# Editing a nanobody against a Spongiibacter PilZ domain-containing protein

Target, a PilZ domain-containing protein from Spongiibacter: MSEQKPPSQRRYFRVPYPDNEQPPFHAHSGQRYSVIDVSEKGLKIAAVNEPDLAISTRLSGVIIFHDGKTLEAEGVAIRQDSDGLAIALDKSLDVGQLFREQTYIRKHYPVFMLQKVSKQHQVPRAEAPDDKDA

Starting nanobody, numbered sequentially along the chain: QVQLQESGGGLVQPGGSLRLSCAASGLTFSLYYVSWYRQAPGKERELVATTVTSSGVTQYADSVKGRFTISRDNAKNTVSLQMNSLKPEDTAVYYCNLEPIFRRDGGDYWGQGTQVTVSS

All structures and effects here are computed rather than measured, with each effect coming from a comparison of predicted interfaces.

## Y33F+T58I

Problem: What happens when the binder's Tyr33 in CDR1 becomes phenylalanine and its Thr58 in CDR2 becomes isoleucine?

Solution: The predicted effect is positive. Tyr33 hydrogen-bonds to the target's His26 and rests against His26 and Arg32. Phe33, lacking the hydroxyl, lies against Pro24, Arg32 and Ile64, a partly nonpolar strand surface that should suit a plain ring. Position 58 makes no lasting contact in either form.

Elsewhere, the binder's Thr50 gains a hydrogen bond to Arg32, and its Gln59 gains bonds to His26 and the backbone of His28, while its Phe102 leaves Pro24. Neither edit is tested alone, so the credit belongs to the pair. This variant becomes the running best.

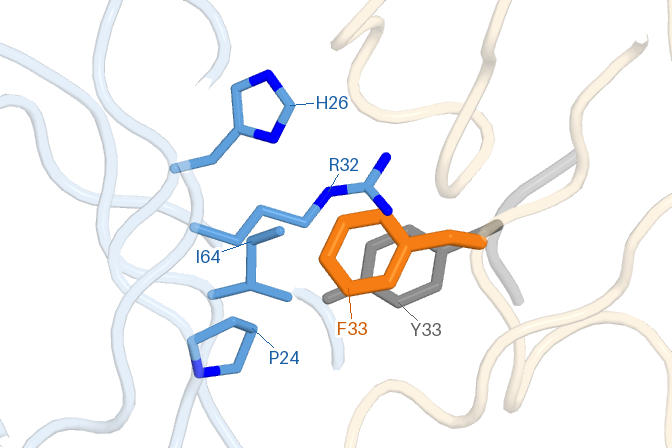
Y33F beside the target's Pro24, His26, Arg32 and Ile64, with the old side chain in gray, the new one in orange and target residues in blue. These views use one predicted model apiece and draw its polar contacts as dashes; a bond that most other predictions lack is treated as absent in the text.

## E99R

Problem: How does the binder fare with arginine in place of Glu99 in CDR3?

Solution: It is expected to be a much weaker binder. Glu99 forms a salt bridge with the target's Arg32, whereas Arg99 puts a second positive charge beside it. Turning attraction into repulsion is the likely cause. The binder's Gln59 also loses its bond to the target's His28 backbone. Glu99 stays.

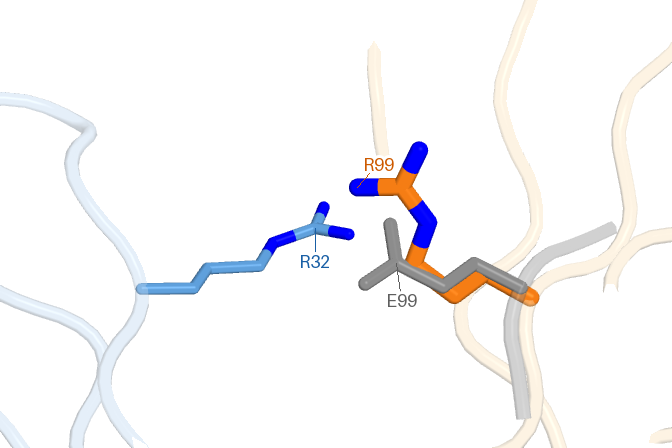
E99R next to the target's Arg32.

## F102V

Problem: What follows from shrinking the binder's Phe102 in CDR3 to valine?

Solution: The predicted effect is strongly negative. Phe102 spreads across the target's Glu21, Gln22, Pro23, Phe65 and His66. With valine, the complex cannot be modelled reliably, so there are no new contacts to interpret. A small, branched side chain probably cannot replace the ring's broad surface. The edit is dropped.

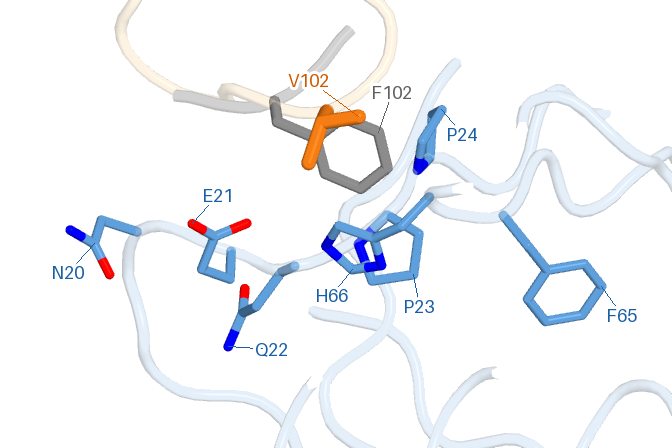
F102V with the target's Asn20 to Pro24, Phe65 and His66.

## I101V

Problem: What does shortening the binder's Ile101 in CDR3 to valine do?

Solution: This variant is expected to be a weaker binder. Ile101 touches the target's Pro24, and Val101 touches both Pro24 and Ile64, so the local contacts do not explain the decline. The losses lie elsewhere: the binder's Thr50, Gln59 and Arg103 give up contacts with Arg32, the His28 backbone and Asn20, respectively. The running best is unchanged.

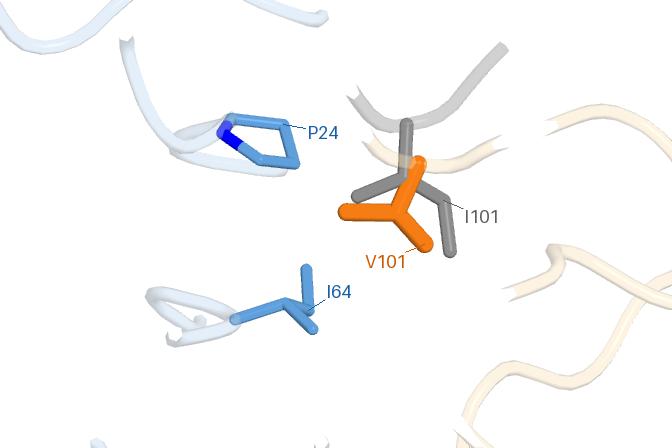
I101V near the target's Pro24 and Ile64.

## I101L

Problem: What if the binder's Ile101 becomes leucine instead?

Solution: Here the predicted effect is positive. Leu101 keeps the contact with the target's Pro24 and adds Ile64, while the binder's Phe33 gains contact with His26. Valine reaches the same two partners, so touching Ile64 is not enough. Leucine branches farther from the backbone than valine or isoleucine, which may let it fit this nonpolar patch without disturbing its neighbors. I101L joins the running best.

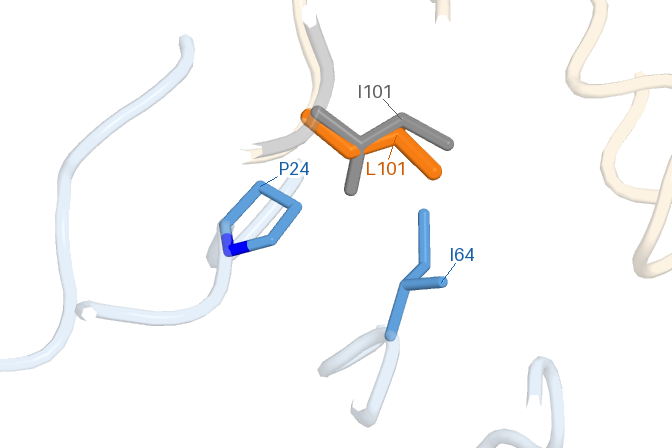
I101L near the target's Pro24 and Ile64.

## D108N

Problem: What comes of replacing the binder's Asp108 in CDR3 with asparagine?

Solution: The variant is expected to be a stronger binder. Neither residue holds a consistent contact with the target, so contacts offer no explanation. The edit removes a negative charge while preserving size, and an indirect influence on the loop is possible. D108N is carried forward with Y33F, T58I and I101L.

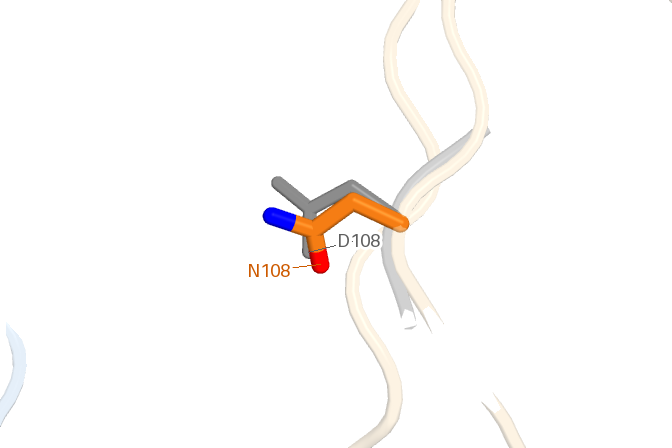
D108N, with no target residue close enough to be drawn.

## V57H+F102V

Problem: How does histidine at the binder's Val57 in CDR2 combine with valine at Phe102?

Solution: Together they have a strongly negative predicted effect. Val57 only grazes the target's His26, Val62, Ile64 and Thr70, while His57 settles against Val62. In the running best, Phe102 covers Glu21 through Pro24 and His66, but Val102 retains only Glu21. The binder also loses Ser35's hydrogen bond to Arg32 and Gln59's packing against His28.

F102V alone is very unfavorable on an earlier design, making it the likelier cause, and the role of V57H remains unknown. Neither edit is kept.

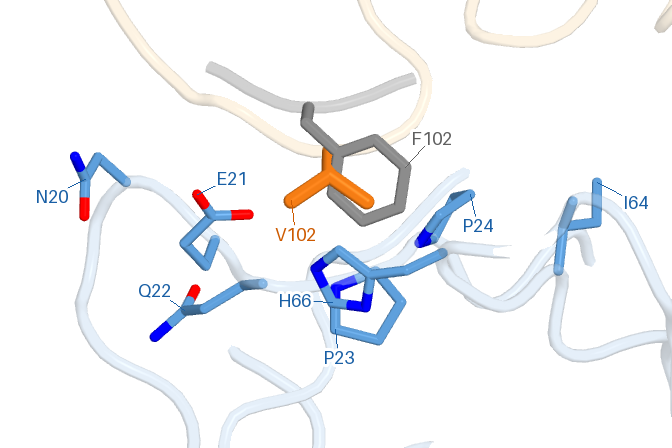
F102V with the target's Asn20 to Pro24, Ile64 and His66.

## S35A+R103N

Problem: What happens when the binder's Ser35 in CDR1 becomes alanine and its Arg103 in CDR3 becomes asparagine?

Solution: A much weaker binder is expected. Ser35 hydrogen-bonds to the target's Arg32, and Arg103 lies along Asn20. Alanine removes the hydroxyl, while asparagine gives up length and charge. The variant yields no trustworthy binding arrangement, and the two effects cannot be separated. Both edits are set aside.

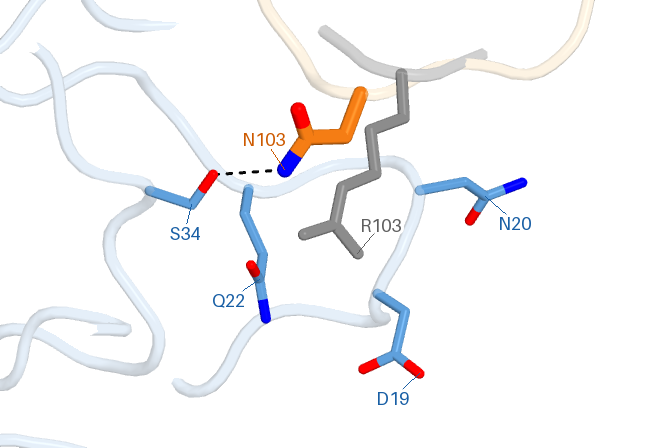
R103N near the target's Asp19, Asn20, Gln22 and Ser34.

## V52E

Problem: What does glutamate do in place of the binder's Val52 in CDR2?

Solution: The predicted effect is roughly neutral. Both side chains rest against the target's Ile64, and glutamate's methylene groups may stand in for valine's nonpolar surface. The binder's Leu31 gains contact with Gly68 and its Val57 with His26, while Gln59 loses packing against His28 and Phe102 against Pro24. These shifts may offset one another. The running best keeps Val52.

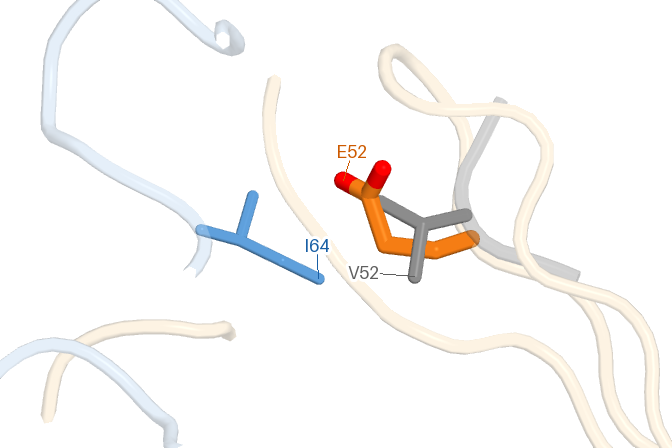
V52E beside the target's Ile64.

## S35P

Problem: How does proline perform in place of the binder's Ser35?

Solution: Its predicted effect is strongly negative. Serine hydrogen-bonds to the target's Arg32, whereas proline has no hydroxyl and merely brushes it. The binder's Thr50 loses its bond to Arg32 too, although Tyr37 gains one and Val57 gains contact with Val62. The rearranged bonding around Arg32 may be less favorable, and proline could also strain the binder's backbone. Ser35 stays.

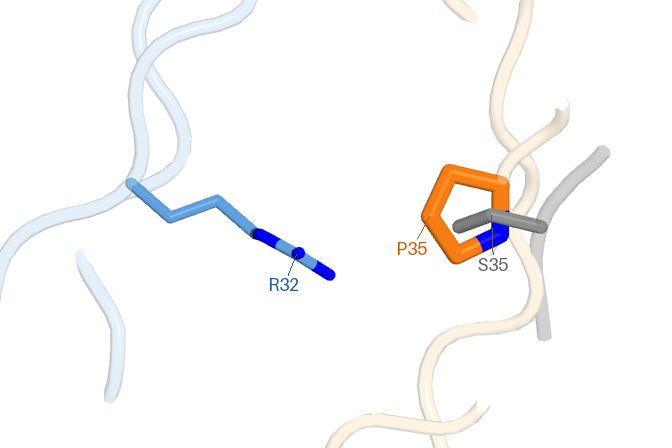
S35P beside the target's Arg32.

## Q59Y

Problem: What results from exchanging the binder's Gln59 in CDR2 for tyrosine?

Solution: Expected binding is about the same. Gln59 hydrogen-bonds to the target's His26 and the His28 backbone, and leans on His28. Tyr59 gives up those bonds but spreads over His26, His28, Ser29 and Gly30. The binder's Ser54 also meets Gly68 and hydrogen-bonds to its backbone. The added contacts appear to balance the lost ones, and the edit is not adopted.

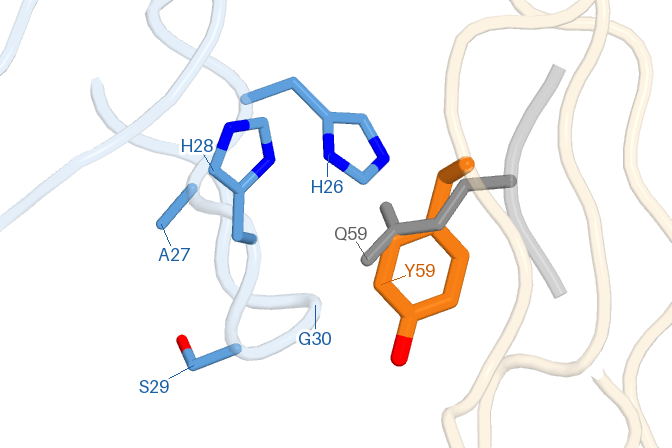
Q59Y along the target's His26, Ala27, His28, Ser29 and Gly30.

## R103H

Problem: What happens with histidine in place of the binder's Arg103?

Solution: The variant is expected to be a weaker binder. Arg103 lies against the target's Asn20, while His103 makes only glancing contact with Asp19, Asn20 and Ser34. A shorter, mostly uncharged ring probably follows this acidic loop less well than a long, flexible, positive side chain. Arg103 is retained.

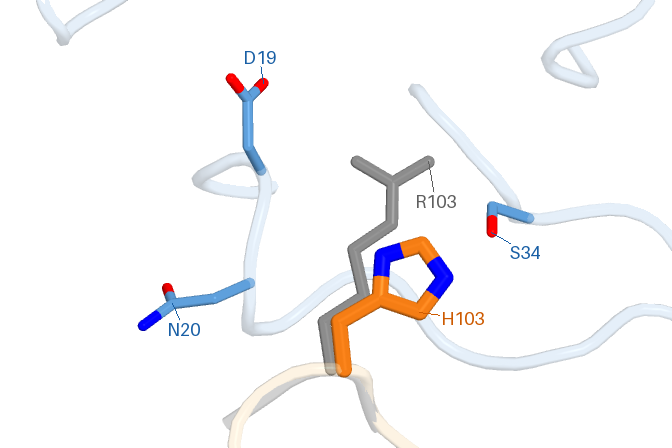
R103H near the target's Asp19, Asn20 and Ser34.

## S35Q+S55T

Problem: How does the binder respond to glutamine at Ser35 together with threonine at Ser55 in CDR2?

Solution: The pair has a negative predicted effect. Gln35 preserves the hydrogen bond to the target's Arg32. Ser55 only skims Ile64, Gly68 and Thr70, whereas Thr55 makes firmer contact with Thr70. However, the binder's Phe33 loses packing against His26, as does Gln59 against His28. The larger side chains may shift the fit, but neither edit can be singled out. Both are discarded.

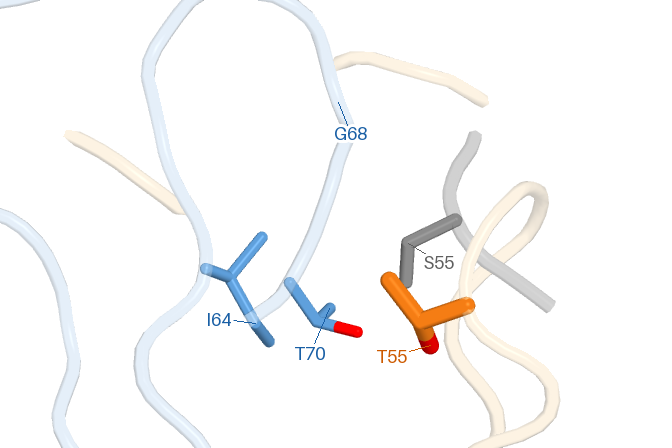
S55T near the target's Ile64, Gly68 and Thr70.

## S54P+F102I

Problem: What is the result of proline at the binder's Ser54 in CDR2 plus isoleucine at Phe102?

Solution: This combination is expected to be a much weaker binder. Ser54 lightly touches the target's Gly68, and Pro54 has no regular partner. Ile102 keeps Glu21 and His66 but loses Gln22, Pro23 and Pro24, and the binder's Gln59 stops leaning on His28. The reduced coverage echoes F102V, though proline's rigidity may also contribute. The running best stands.

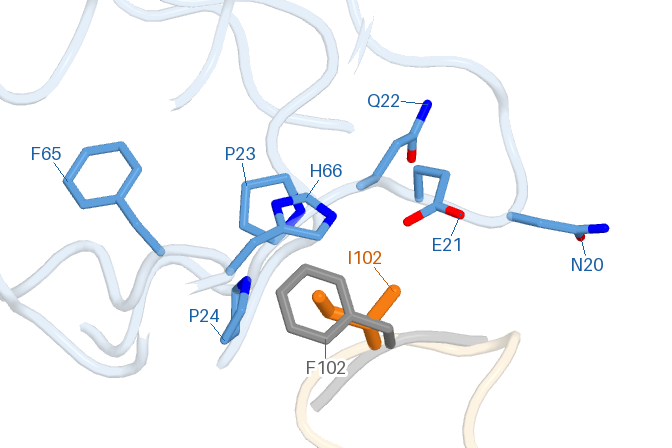
F102I with the target's Asn20 to Pro24, Phe65 and His66.

## F102L

Problem: How does leucine compare with the binder's Phe102?

Solution: The predicted effect is negative, though milder than with valine. Like isoleucine, leucine reaches the target's Glu21 and His66 and misses Gln22 through Pro24. The binder's Gln59 again loses its packing against His28. Every aliphatic replacement tried here falls short, suggesting that the site rewards a large, flat ring beyond hydrophobicity alone. Phe102 remains.

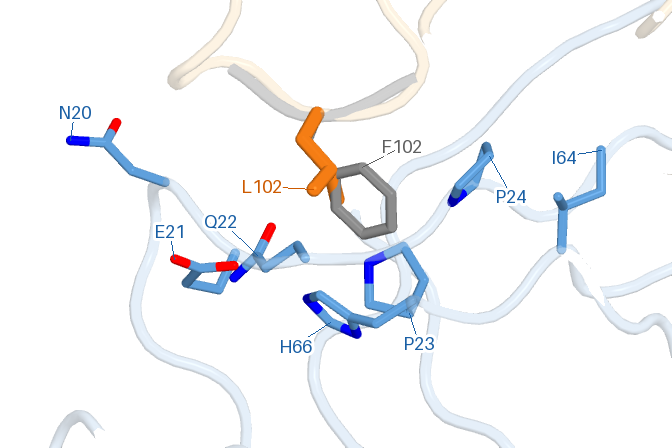
F102L with the target's Asn20 to Pro24, Ile64 and His66.

## R103F

Problem: What does phenylalanine do in place of the binder's Arg103?

Solution: A much weaker binder is predicted. Phe103 loses arginine's contact with the target's Asn20 and makes only faint contact with Ser34. A rigid, nonpolar ring seems even less suited to these polar surroundings than histidine. The edit is not kept.

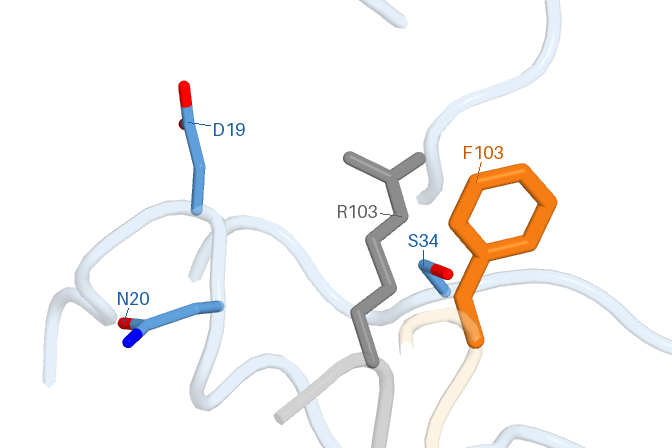
R103F near the target's Asp19, Asn20 and Ser34.

## R104A

Problem: What follows from trimming the binder's Arg104 in CDR3 to alanine?

Solution: The predicted effect is strongly negative. Arg104 lies against the target's Asn20 and Glu21, forms a salt bridge with Glu21, and hydrogen-bonds to the target's helical Tyr104. Its backbone also hydrogen-bonds to that of Asn20. Alanine keeps only the Asn20 contacts, which points to the side chain's polar interactions as the important loss. A new contact between the binder's Phe102 and the target's Phe65 does not compensate. Arg104 stays.

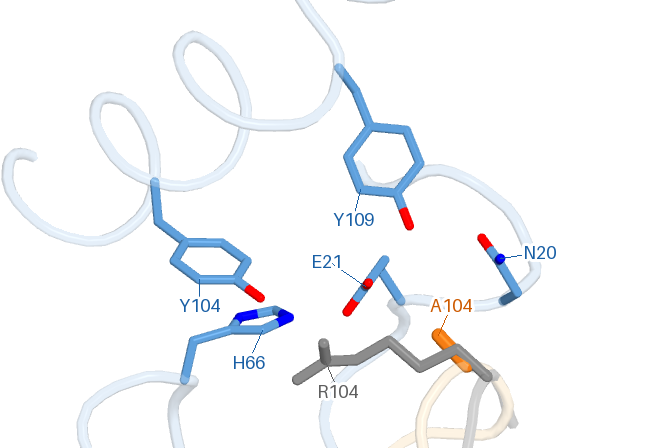
R104A with the target's Asn20, Glu21, His66, Tyr104 and Tyr109.

## The final design

The overall best carries Y33F+T58I+I101L+D108N. It is expected to be a much stronger binder than the starting nanobody, and its predicted interface is moderately confident.

Final sequence: QVQLQESGGGLVQPGGSLRLSCAASGLTFSLYFVSWYRQAPGKERELVATTVTSSGVIQYADSVKGRFTISRDNAKNTVSLQMNSLKPEDTAVYYCNLEPLFRRDGGNYWGQGTQVTVSS

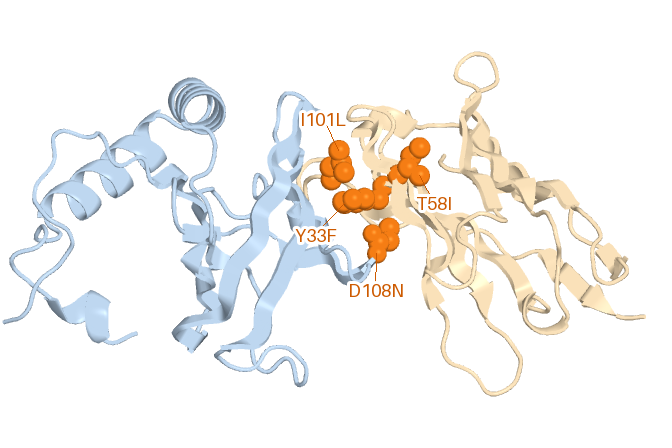
The whole final complex, with the target in pale blue, the binder in pale orange and the side chains that differ from the start as orange spheres.

## What this target wants from a binder

The predictions favor charge complementarity at two sites. The binder's Glu99 pairs with the target's Arg32, supported by hydrogen bonds from Ser35 and Thr50. Its Arg104 pairs with the target's Glu21 and bonds to Tyr104, while the neighboring Arg103 lies along Asn20.

Nonpolar packing is favored over the target's Pro24 and Ile64, which the binder's Phe33 and Leu101 cover, although Phe33 is tested only together with Ile58. Binder position 102 does best with phenylalanine, whose ring spans the target's Glu21 through Pro24 and His66.

The binder has more latitude at position 52, which accepts valine or glutamate, and at 59, which accepts glutamine or tyrosine. Asparagine is preferred to aspartate at 108, for reasons the contacts do not reveal.

The predictions argue against a positive charge at binder position 99, proline at 35, valine at 101, smaller aliphatic side chains at 102, histidine or phenylalanine at 103, and removing the arginine side chain at 104.